Residue replacements in a nanobody against a bacterial translation initiation factor

Target, a bacterial translation initiation factor or one domain of it: MAKLRIEKAGRGGKTVTVVDGLPRNEVFLRELLQELKRACGCGGAVRETAIELQGDLRDRVRDHLTGKGHAVKG

Starting nanobody (the binder), numbered sequentially rather than by an antibody scheme: QVQLQESGGGLVQAGGSLRLSCAASGRTSSNLIMAWFRQTPGKEREFVAAITLDTGFTLYADSVKGRLTISRGNAKNTVSLQMNVLKPDDTAVYYCAADDNTDYIQEFYWGQGTQVTVSS

All structures and outcomes here are computed predictions, and none is a laboratory measurement.

Round 1 combines I33F in CDR1 with T52R in CDR2. In the starting design, the initial reference, binder I33 rests against target P23 and binder T52 against target F28. The variant scores far below the reference. It has no reliable pose; the larger side chains may crowd the interface, but their effects cannot be separated.

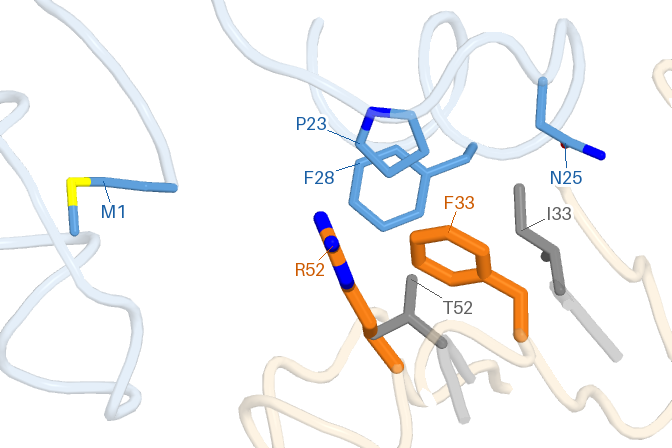
I33F and T52R near target P23, N25 and F28, with old side chains gray, new ones orange and target residues blue. The close-ups each come from a single predicted structure, whose polar contacts are dashed; the text goes by what most predictions agree on, which may be fewer bonds.

Round 2 tests N101D in CDR3, where the asparagine only grazes target P23 and R24. The modelled interaction is essentially unchanged. The aspartate lies against P23 and hydrogen-bonds to the R24 backbone, but these contacts bring no net gain, and N101 stays.

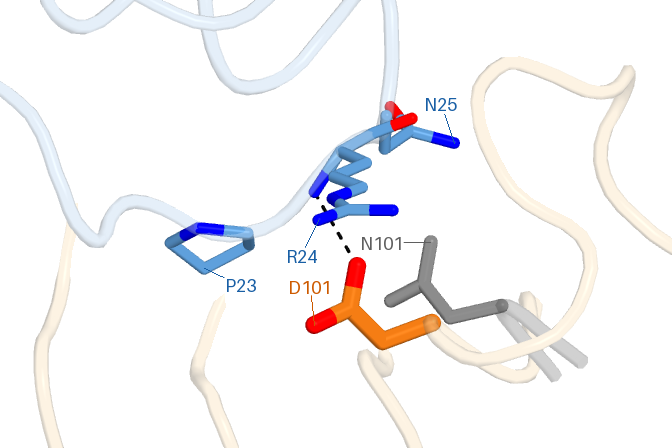
N101D with target P23, R24 and N25.

In round 3, A50E replaces a CDR2 alanine in faint contact with target F28. It underperforms severely in silico. No dependable pose emerges, plausibly because a long, charged side chain is hard to bury beside an aromatic ring.

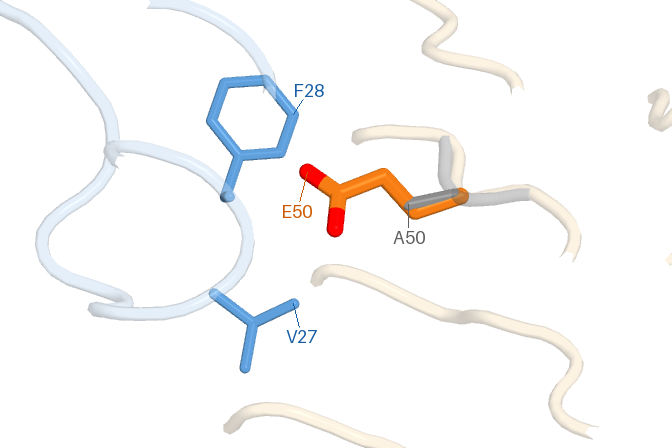
A50E overlaid on the reference pose, with target V27 and F28.

Round 4 pairs F57W in CDR2 with Q106S in CDR3. Binder F57 sits against target F28, L32, L65 and H70, while binder Q106 just reaches target R24. The modelled interaction gets stronger, and this variant becomes the reference. W57 keeps the phenylalanine's partners, extends to target L22 and P23, and hydrogen-bonds to H70, whereas S106 only skims target R24, N25 and E26. Target P23 now meets binder T52 instead of I33, and binder D103 gains a backbone hydrogen bond to R24. The broader indole ring probably covers this largely hydrophobic patch better, although the serine may also contribute.

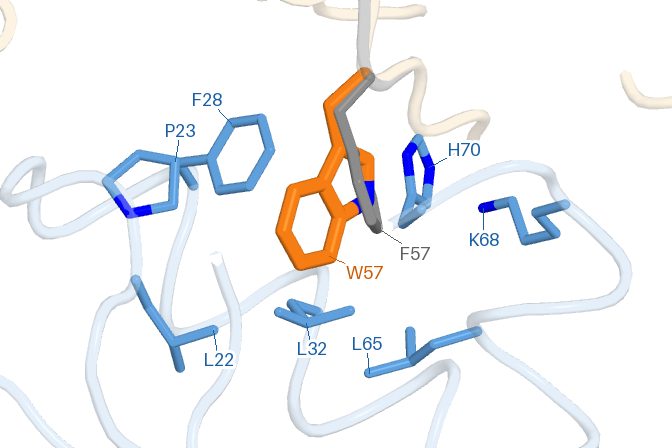
F57W with target L22, P23, F28, L32, L65 and H70.

Round 5 introduces N31R at a CDR1 position with no persistent target contact. The variant scores level with the reference and is not retained. The arginine also finds no lasting partner, which likely explains the neutral result.

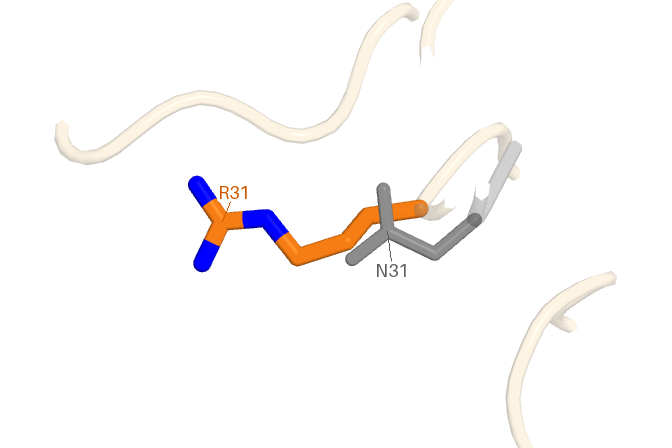
N31R, with no target residue close enough to draw.

Round 6 makes I33L and, in CDR3, F108Y. Binder I33 now leans on target N25, and binder F108 on target N25 and V27. Although conservative, the pair scores far below the reference. The complex cannot be placed with confidence, so it is unclear whether the altered branching or the added hydroxyl is responsible.

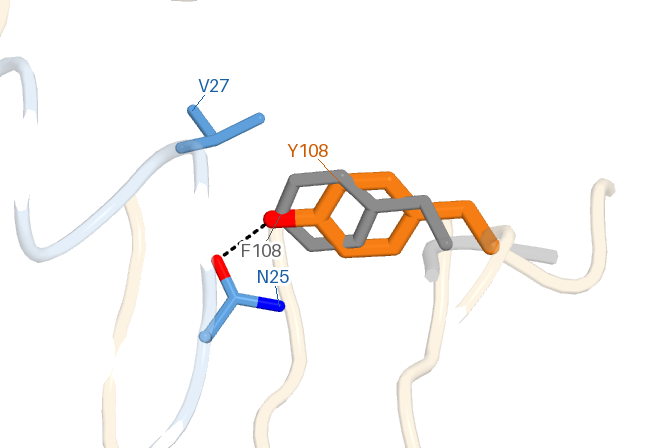
F108Y with target N25 and V27.

In round 7, T58V in CDR2 accompanies S106R. Binder T58 hydrogen-bonds through its backbone to target K68, and binder S106 lightly touches target R24, N25 and E26. The modelled interaction gets weaker. R106 makes a backbone hydrogen bond to N25, but V58 merely brushes K68, and binder framework residue F47 loses target V27. These losses may outweigh the new bond, though neither replacement is tested alone.

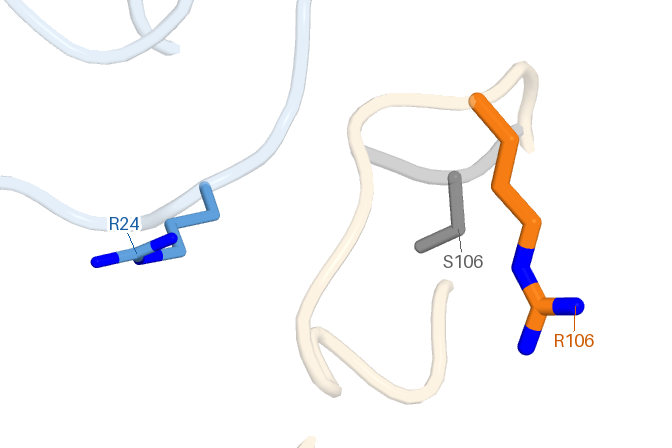
S106R with target R24.

Round 8 applies W57V to the binder tryptophan that spans target L22, P23, F28, L32, L65 and H70. The variant falls far below the reference. No credible pose remains. Valine is hydrophobic but probably too small to cover a patch that both phenylalanine and tryptophan can occupy.

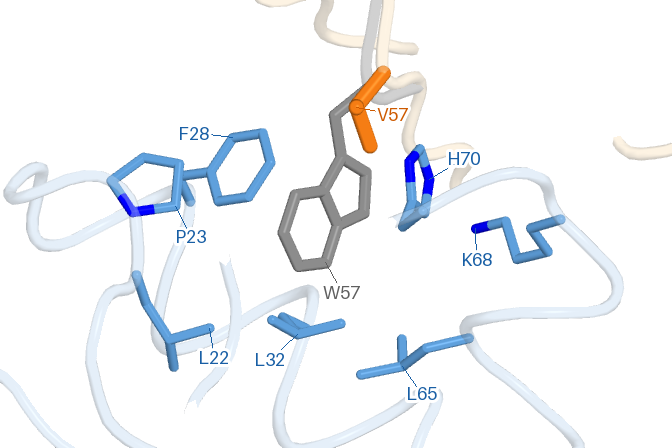
W57V overlaid on the reference pose, with target L22, P23, F28, L32, L65 and H70.

Round 9 joins L59F in CDR2 to Y104D in CDR3. Binder L59 lies on target F28, E31 and L32, and binder Y104 is at the fringe of target R24. In silico, the combination underperforms by a wide margin. F59 adds target E35 to the leucine's partners, and D104 remains marginal. However, binder I33 loses target N25, T52 loses target F28, and the T58 bond to target K68 disappears. The bulkier ring may displace CDR2, but the aspartate could share the blame.

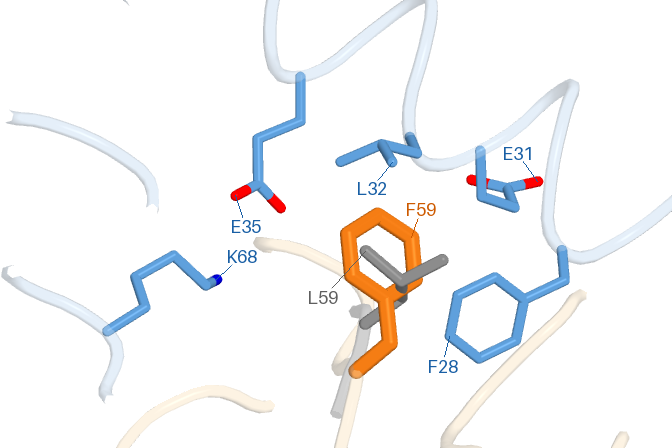
L59F with target F28, E31, L32 and E35.

Round 10 tests N101Q. In the current reference, binder N101 contacts target P23 and hydrogen-bonds to the backbone of target R24. The variant scores above the reference and takes its place. Q101 keeps the bond to the R24 backbone and also bonds to R24 through its own backbone. Binder Y104 gains a hydrogen bond to target E48 and contact with T49, and binder I33 regains P23, while binder D62 packs less closely with target R38. The longer amide may let CDR3 settle more favorably against the target loops.

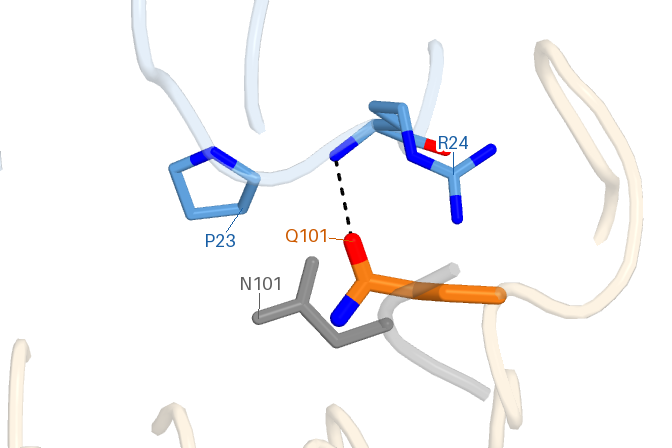
N101Q with target P23 and R24.

Round 11 makes Q101E, replacing the binder glutamine that hydrogen-bonds to target R24. The result is a weaker modelled interaction. E101 touches target P23 and still bonds to the R24 backbone, but the bond from its own backbone is gone. Binder I33 loses P23, D99 loses packing with target N25, and Y104 loses its bond to target E48. Since aspartate earlier matched asparagine, charge alone is an unlikely explanation; the benefit seems to need both glutamine's length and its amide.

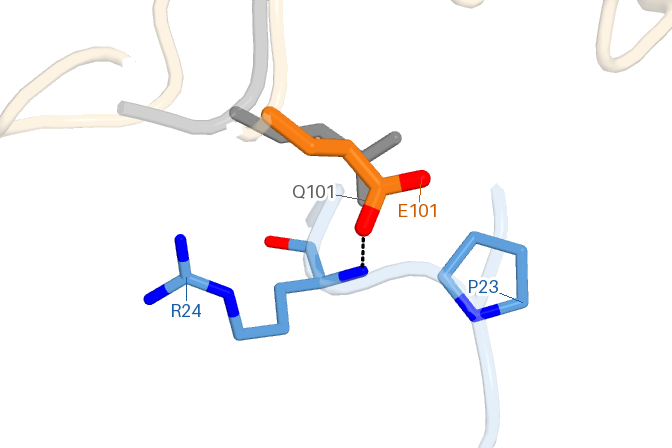
Q101E with target P23 and R24.

Round 12 combines T52N and Y104M. Binder T52 contacts target P23 and F28, while binder Y104 hydrogen-bonds to target E48 and rests on T49. This variant scores far lower than the reference. Its pose is uncertain. Asparagine lacks threonine's methyl group and methionine lacks tyrosine's hydroxyl, so either loss could matter.

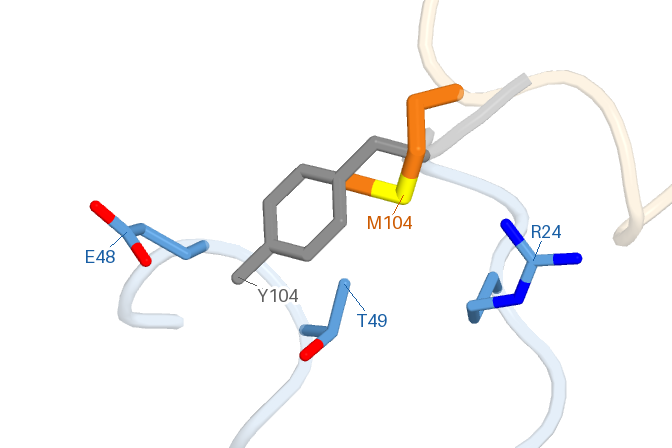
Y104M overlaid on the reference pose, with target R24, E48 and T49.

In round 13, D99E lengthens the CDR3 aspartate that touches and hydrogen-bonds to target N25. The modelled interaction becomes much weaker. No trustworthy pose is found, and because the charge is unchanged, the extra methylene probably spoils a closely spaced fit.

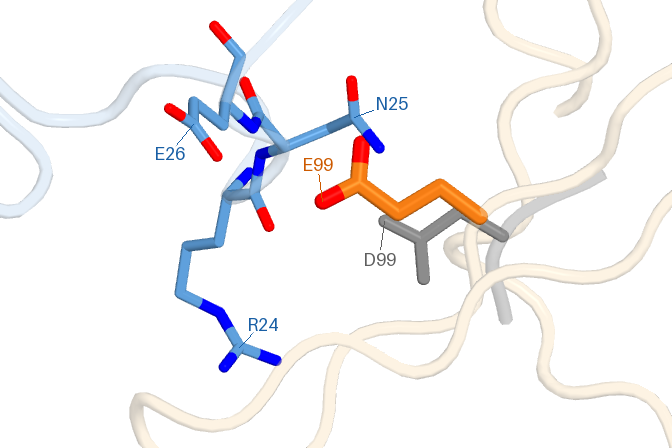
D99E overlaid on the reference pose, with target R24, N25 and E26.

Round 14 couples I33R with I105L in CDR3. Binder I33 sits against target P23 and N25, and binder I105 against target E48 and T49. Together they underperform heavily in silico. Without a settled pose the cause is unresolved, though arginine may be too long and polar for the isoleucine's site.

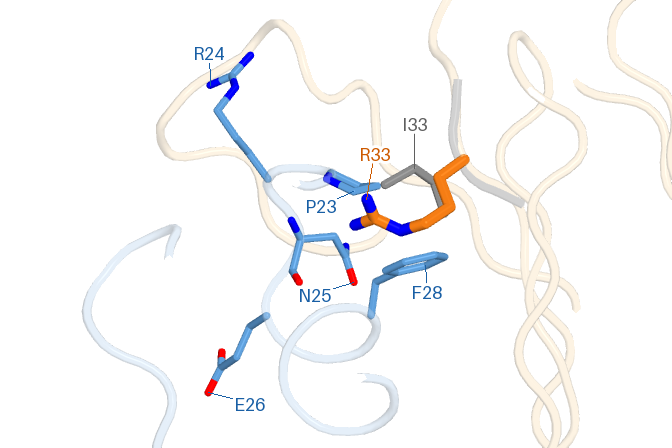
I33R overlaid on the reference pose, with target P23, R24, N25, E26 and F28.

Round 15 introduces A50G and D99T. Binder A50 now packs against target F28, and binder D99 hydrogen-bonds to target N25. The variant scores far below the reference. G50 hardly reaches F28, and T99 touches N25 without the hydrogen bond. Binder I33 shifts from target P23 to F28 and W57 reaches target A2, but Q101 loses its bonds to target R24. Removing either the methyl group or the carboxylate could explain this rearrangement.

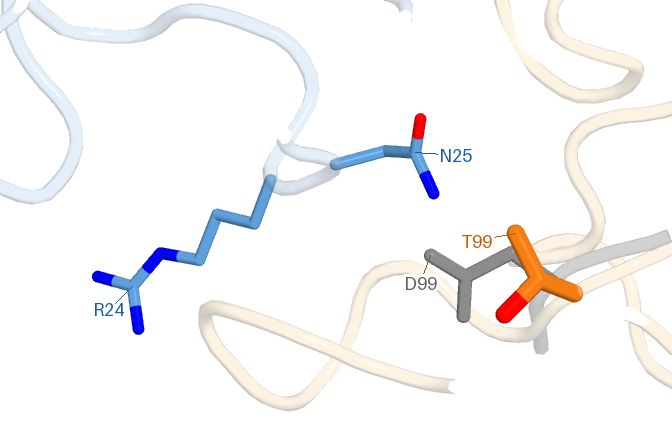
D99T with target R24 and N25.

Round 16 tests L59V, shortening the binder leucine that contacts target F28, E31 and L32. It outperforms the reference in silico and is carried forward. V59 keeps the same partners, while binder I33 loses target P23, D99 loses packing with target N25, and Y104 loses its bond to target E48. The contacts do not explain the gain; a compact side chain may simply fit more easily against the helix.

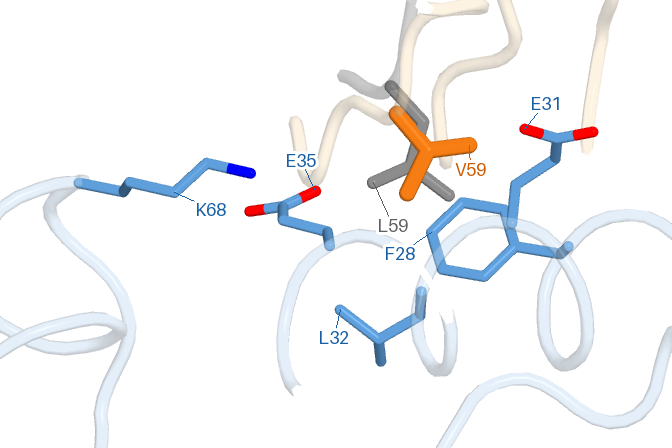
L59V with target F28, E31 and L32.

The best design is this variant, carrying F57W, L59V, N101Q and Q106S. It scores far above the starting design and has a confidently predicted interface.

Its sequence is: QVQLQESGGGLVQAGGSLRLSCAASGRTSSNLIMAWFRQTPGKEREFVAAITLDTGWTVYADSVKGRLTISRGNAKNTVSLQMNVLKPDDTAVYYCAADDQTDYISEFYWGQGTQVTVSS

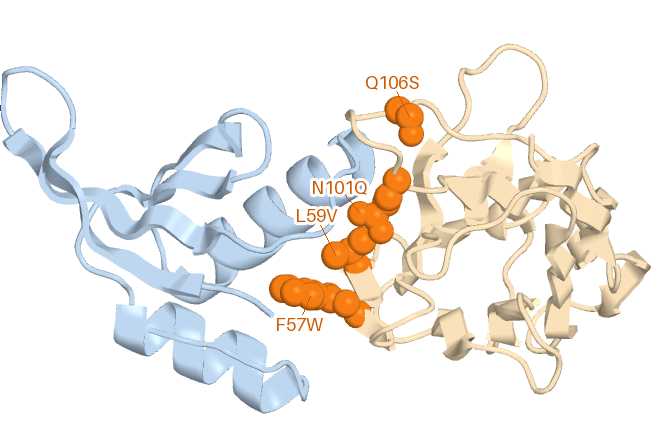
The final complex, with the target pale blue, the binder pale orange and side chains that differ from the start as orange spheres.

The predictions favor close, largely hydrophobic coverage of the surface around target F28. This calls for a large aromatic at binder position 57, with tryptophan reaching target L22, P23, L32, L65 and H70, a compact valine at 59, and small residues at 50 and 52. Binder F37, F47 and F108 cover target V27. Around this core, the favored polar contacts are a short aspartate at binder position 99 for target N25, glutamine at 101 and the D103 backbone for target R24, the T58 backbone for target K68, and a salt bridge from binder D62 to target R38.

The predictions disfavor shrinking binder position 57 to valine or placing glutamate at 50, 99 or 101. Binder I33, T52, Y104, I105 and F108 also appear best left alone, although that evidence comes only from paired replacements.